User: The target is a DUF433 domain-containing protein from a Hyphomicrobiales bacterium.

Target sequence: MRLKKPGRPAALPQIVSNPGVMGGMWVLQGTRVPADTVLAEVQAGTSEAEIHRSYPSLPPRSVEACLLWESLGRP

Starting antibody Fv: VH: EVKLQQSGAELVKPGASVKLSCTASGFTSTNAFMHWVKQRPGQGLEWIGRIFVKNGNTKYDPKFQGKATITVDMYSNIAYLRLTSLTSEDTAVYYCGRTELNSADFLWGAGTTVTVSS VL: DIELTQSPSSVPVTLGESVSISCRSSTSVSSSNGFVILYWFLQRPGQSPQLLIYYVSDLLSGVSDRFSGSGSGTDFTLRISRVEAGDFGVYYCLQDLKQILTFGSGTKLEIK

Here is the predicted structure of the unmutated complex.
């Protein structure tokens, strides 16, 4: 049996909007952290590691998910 | 099991309009884009546009502005492509595609052939 | 106004050979935040396209690791190691920039 090569997950953490969670703001699923809050940290030059320390509820790869969400046009 | 099922082939006359459908099944989220893609016989792929299922927001390649209209019924999970003022240049296979927000997968339908003939 | 030019437009290949396919953009495909949305698809004869690689280099689950993607800026490459019979068809890159998606011109991989 050949060991599976480590690779990136196929999907990133989901970004969702639900009534009753932060007034329908787009948040990382399972958290109350808005995607735009994470993007503001990135714009300010905060490292991914420091973002996760500041927002410990964020699932892994949340910064990457937020960057993708922004690139898709903040649908 | 997720899949996209497209409507059947269309034979239409120049100057007419046609409305194609793409039914998404096995999906539980409206956080998704539905895409439409054109392929003329023997030619490459051309992206027409997309719609975000949750809110109906659309984007089009400029060369399809005025030719194509994309709509979606999020409750039935059916996306539509309407083509107007058909000419022989519109003879093609039309694919629908689906990408979920933050998902890698770009799922394709089997395509619908539109033949514009006098 | 973005053009994706693929080269070569056609390449005859013997089973077991390795091949590289180029996708070159007329302008950088990075969004203002640096994220690159670039896909690679294979369209086998008579079939709809299928996804191989997403976000430049990420292999879709279930796709053979004989496929790999790389690149940055304007130049992106799909490499196919040890070509198999199922690899023949037309390969397309697709970029998403400012929510407008553009397909590459296509590269036909054919049996030599």

Reply: All structures and effects on binding here are computed, not measured, and reflect how a structure prediction model judges the interface.

User: Numbering each chain sequentially, with H: for heavy, L: for light and no prefix for the target, what does H:L101I/L:N33W do?

Reply: H:Leu101 rests against Trp69 and Pro75, while L:Asn33 hydrogen-bonds to Glu70, Ser71 and the Leu67 backbone. Predicted binding is sharply reduced, and the candidate cannot be placed reliably. Tryptophan may be too large for that polar site, or isoleucine the wrong shape, but their effects cannot be separated.

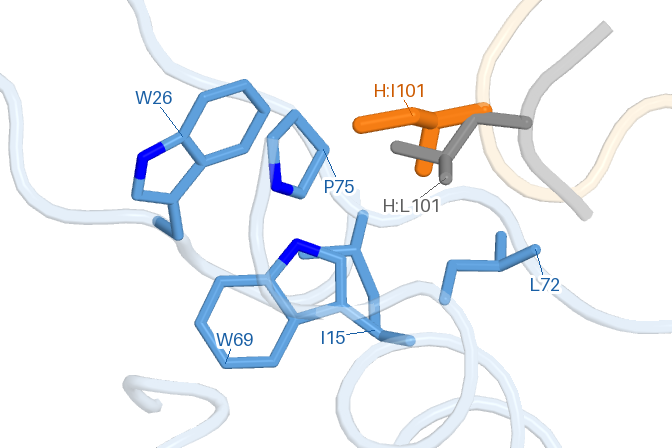
H:L101I, with the old side chain gray, the new one orange, and target residues including Trp69 and Pro75 blue. Dashes in these pictures mark polar contacts in a single prediction; only those that persist from model to model count as bonds in the text.

User: What about L:I37V?

Reply: L:Ile37 touches Leu68 and Leu72. Computed binding goes down. Valine, one carbon smaller, reaches only Leu72, probably leaving this hydrophobic helix face less well covered.

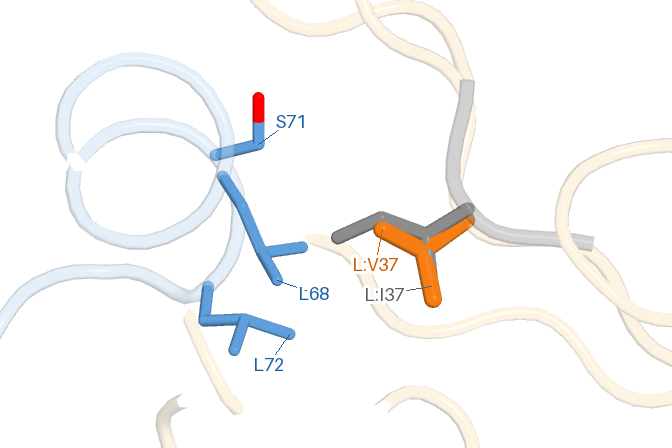
L:I37V beside target Leu68, Ser71 and Leu72.

User: And L:D58Q?

Reply: L:Asp58 has no stable contact with the target. The candidate underperforms in silico. Glutamine finds no partner either, but the pose shifts, exchanging hydrogen bonds elsewhere. The contacts offer no clear explanation.

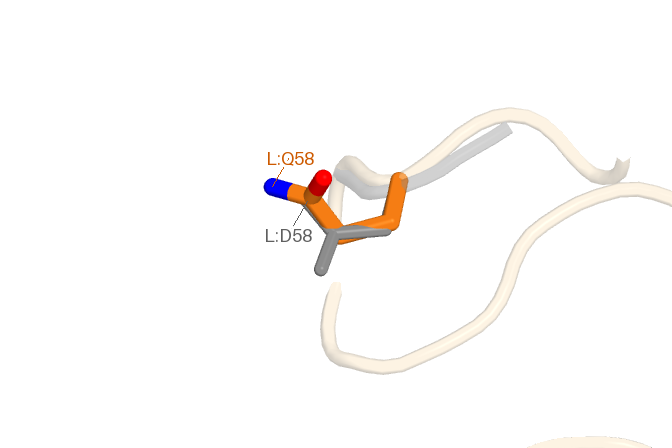
L:D58Q, with the old binder overlaid on the new pose and no target residue near enough to draw.

User: How does L:F35S fare?

Reply: L:Phe35 lies against Glu64, Leu67 and Leu68. The modelled interface deteriorates severely, leaving no dependable pose. A small polar serine presumably cannot replace a ring covering these leucines.

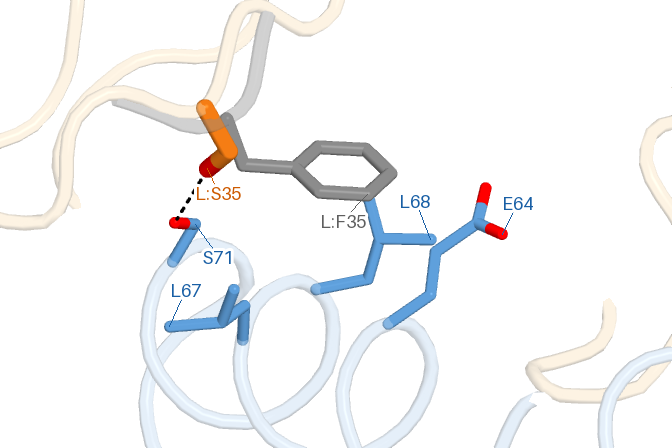
L:F35S with target Glu64, Leu67, Leu68 and Ser71.

User: What happens with H:A104G/L:K98N?

Reply: Neither H:Ala104 nor L:Lys98 touches the target consistently. Predicted binding is improved, and this candidate becomes the template for further substitutions. The new residues make no steady contact either, but the L:Leu59 backbone gains a hydrogen bond to Arg8, while H:Asn31 loses its bond to Ile15. Altered loop flexibility or charge may help indirectly, though neither substitution can be credited alone.

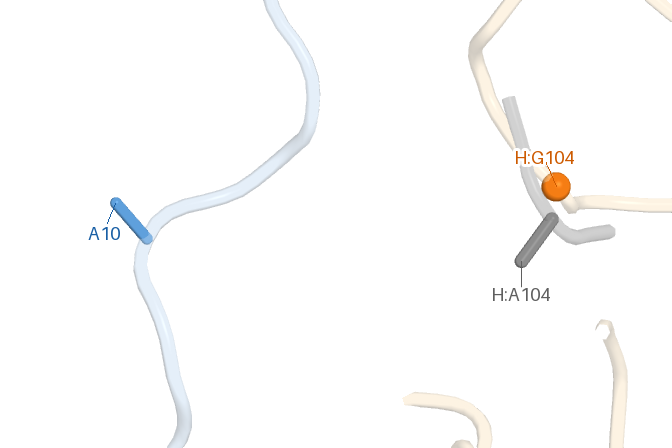
H:A104G near target Ala10.

User: What about H:N31F/L:L59Q?

Reply: H:Asn31 leans on Trp26, and L:Leu59 makes that backbone bond to Arg8. Predicted affinity is much lower, with no trustworthy pose. Phenylalanine may crowd its site, or glutamine may unsettle the light-chain loop.

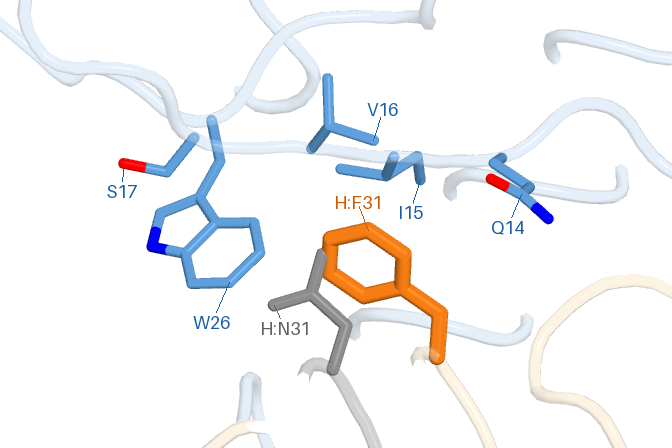
H:N31F with target Gln14, Ile15, Ser17 and Trp26.

User: And H:S103Y?

Reply: H:Ser103 only grazes Gln14. Computed binding goes down steeply, and no reliable placement emerges. A possible reason is that this template, as it sits on the target, cannot accommodate a large ring there.

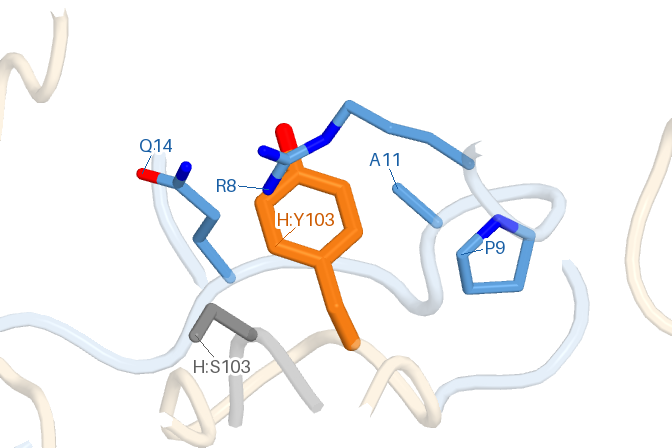
H:S103Y with target Arg8, Pro9, Ala11 and Gln14.

User: What does L:Q99G do?

Reply: L:Gln99 hydrogen-bonds to the Ser71 backbone and touches Leu72 and Gly73. The modelled interface improves greatly, making this the template. Glycine forms a backbone-to-backbone hydrogen bond with Leu72, and the pose shifts, with H:Asn31 leaving Trp26 to bond with Gln14 and Ile15. Removing the side chain probably lets the loop's main chain fit closer to the helix end.

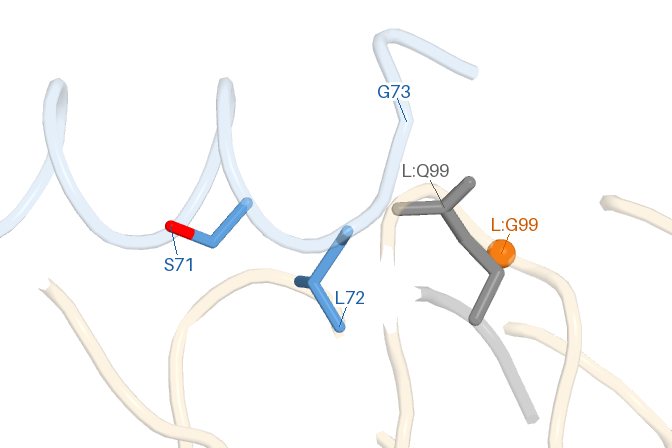
L:Q99G beside target Ser71, Leu72 and Gly73.

User: How about H:S103Y/L:D96L?

Reply: H:Ser103 now brushes Arg8 and Leu68, and L:Asp96 scarcely reaches Ser71 and Leu72. This candidate outperforms the template in silico and replaces it. The pose shifts again: tyrosine lies along Arg8, Pro9 and Ala11, leucine meets Leu72, and H:Glu1 gains a salt bridge to Lys5.

Leucine plausibly suits a hydrophobic neighbour better than a charged aspartate does. Since the same tyrosine fares badly on the earlier template, its value seems to depend on L:Gly99, L:Leu96 or both.

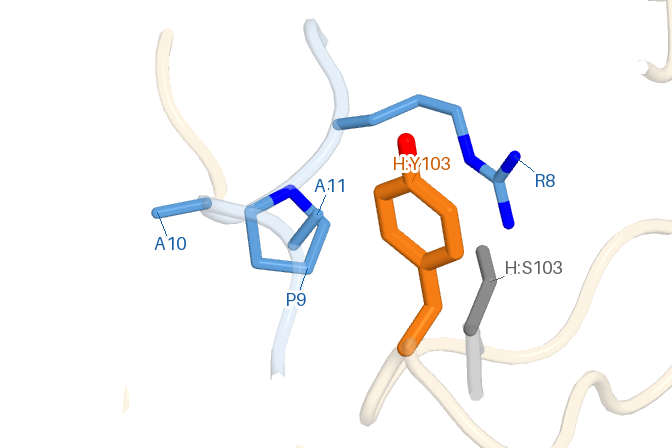
H:S103Y with target Arg8, Pro9, Ala10 and Ala11.

User: What comes of H:F33S/H:L107F?

Reply: H:Phe33 covers Leu72 and Pro75, while H:Leu107 just skims Arg8. Predicted affinity is lower. Serine makes no lasting contact, and although H:Phe107 settles against Arg8, that apparently fails to offset the lost aromatic packing.

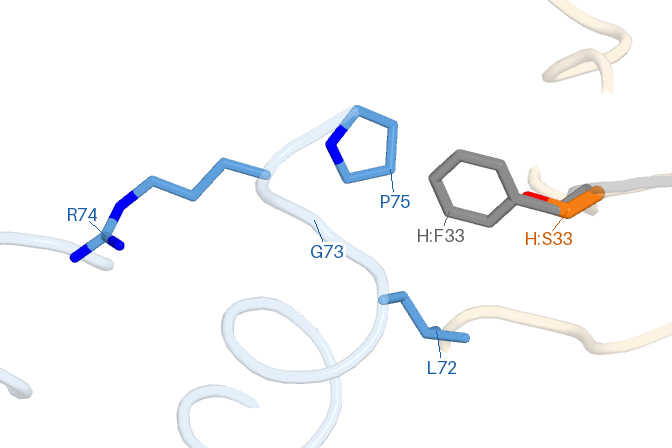
H:F33S with target Leu72, Gly73, Arg74 and Pro75.

User: And H:Y103G/H:L107F?

Reply: H:Tyr103 spans Arg8, Pro9 and Ala11, with H:Leu107 at the edge of Arg8. Predicted binding is greatly reduced. Glycine merely grazes Leu68, H:Phe107 has no steady partner, and the Lys5 salt bridge disappears. Losing the ring against the target's loop is the likely cause, though the pair does not isolate it.

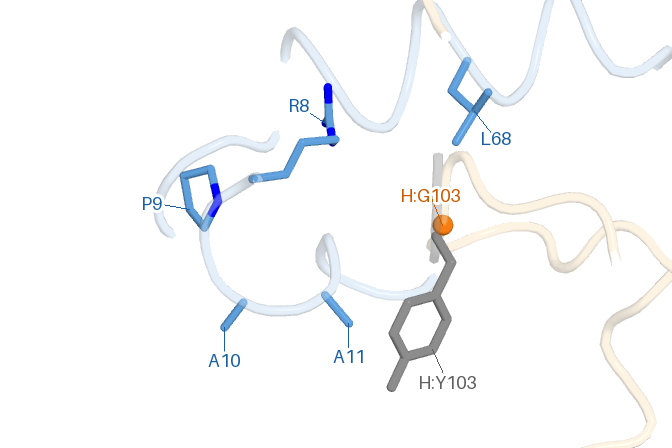
H:Y103G with target Arg8, Pro9, Ala11 and Leu68.

User: What does L:F35D do?

Reply: In this template L:Phe35 sits on Leu67 and Leu68. The modelled interface deteriorates. Aspartate keeps only Leu67, and heavy-chain hydrogen bonds to Gln14 and Ile15 vanish. As with serine, a small polar side chain seems a poor match for these leucines.

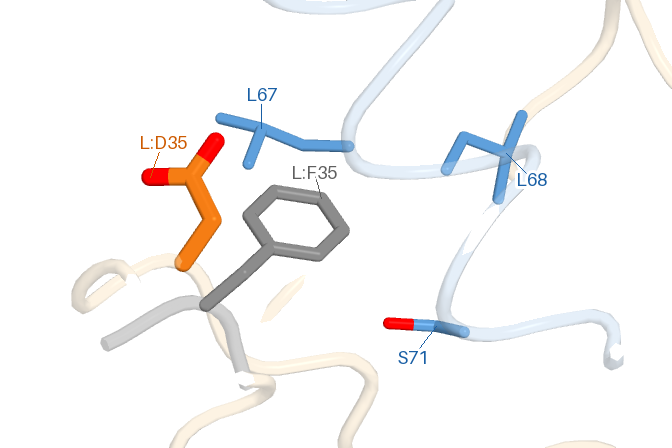
L:F35D beside target Leu67, Leu68 and Ser71.

User: How does H:N102T/L:S31N fare?

Reply: H:Asn102 touches Leu12 and Gln14 and bonds backbone to backbone with Leu12; L:Ser31 lightly contacts Glu70 and Ser71. Computed binding goes down. L:Asn31 gains hydrogen bonds to Glu70 and Ser71, and threonine keeps the backbone bond, but the packing against Leu12 goes, as do other heavy-chain bonds to Gln14 and Ile15. Losses along this loop may outweigh the gains on the helix.

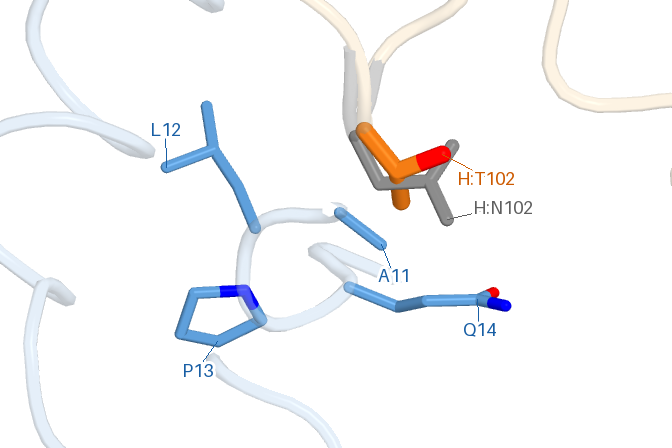
H:N102T with target Ala11, Leu12, Pro13 and Gln14.

User: What about H:Y103F/L:N33T?

Reply: H:Tyr103 contacts Arg8, Pro9 and Ala11. L:Asn33 touches Val42 and Leu67 and hydrogen-bonds to Glu70 and the Gln43 backbone. Predicted binding is essentially unchanged, so the template stays. Phenylalanine keeps the ring's contacts and adds Ala10, suggesting the hydroxyl is dispensable. Threonine retains the packing without the hydrogen bonds, perhaps compensated by a new bond from L:Ser32 to Glu70.

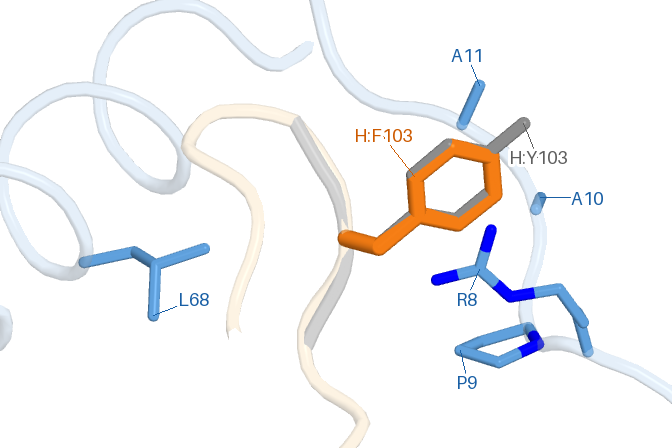
H:Y103F with target Arg8, Pro9, Ala10 and Ala11.

User: And H:F27M/H:Y103E?

Reply: H:Phe27 hardly reaches Arg8, while H:Tyr103 rests on Arg8, Pro9 and Ala11. The candidate underperforms in silico. Methionine has no stable contact, glutamate keeps only Ala11, and the salt bridges from H:Glu1 to Lys5 and H:Glu100 to Arg8 are lost, though L:Asp58 gains one with Arg2. Even near an arginine, an acid appears a poor replacement for the ring's broad surface, but methionine may share the blame.

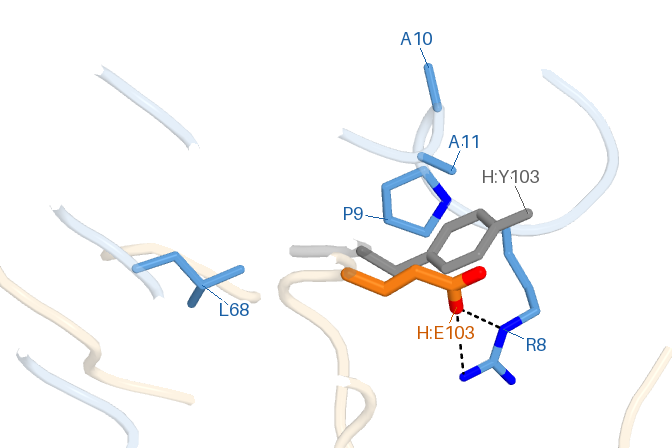
H:Y103E with target Arg8, Pro9, Ala10 and Ala11.

User: Which candidate is best overall?

Reply: It is the template carrying H:S103Y/H:A104G/L:D96L/L:K98N/L:Q99G. Its predicted affinity is much higher than the starting design's, and its interface is modelled with confidence.

Final sequence: VH: EVKLQQSGAELVKPGASVKLSCTASGFTSTNAFMHWVKQRPGQGLEWIGRIFVKNGNTKYDPKFQGKATITVDMYSNIAYLRLTSLTSEDTAVYYCGRTELNYGDFLWGAGTTVTVSS VL: DIELTQSPSSVPVTLGESVSISCRSSTSVSSSNGFVILYWFLQRPGQSPQLLIYYVSDLLSGVSDRFSGSGSGTDFTLRISRVEAGDFGVYYCLQLLNGILTFGSGTKLEIK

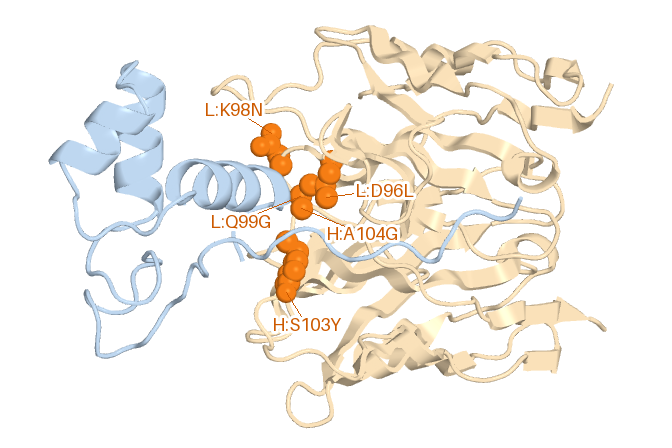
The whole final complex, with the target pale blue, the binder pale orange and side chains that differ from the start as orange spheres.

User: What does this target want from a binder?

Reply: The predictions favor hydrophobic cover over the target's last helix and tail: L:Phe35 on Leu67 and Leu68, H:Phe33 and L:Leu96 on Leu72, and H:Leu101 and H:Phe52 around Trp69, Trp26 and Pro75. At the helix end they favor L:Gly99, the clearest single gain, whose backbone bonds to that of Ser71 in the final model.

Along the target's N-terminal loop they favor an aromatic ring, H:Tyr103 or H:Phe103, though it is seen to fit only alongside L:Gly99 and L:Leu96. Acidic residues meet the basic ones there, H:Glu100 and H:Asp105 pairing with Arg8 and H:Glu1 with Lys5. The small polar H:Ser29, H:Asn31 and H:Asn102 hold the stretch from Leu12 to Ile15.

The predictions disfavor replacing the rings of L:Phe35, H:Phe33 or H:Tyr103 with small or charged residues, shortening L:Ile37, and changing L:Asp58 to glutamine. Bulky aromatics in place of H:Asn31 or L:Asn33 also look risky. Of these cautions, only those for L:Phe35, L:Ile37 and L:Asp58 rest on single substitutions; the others are inferred from pairs.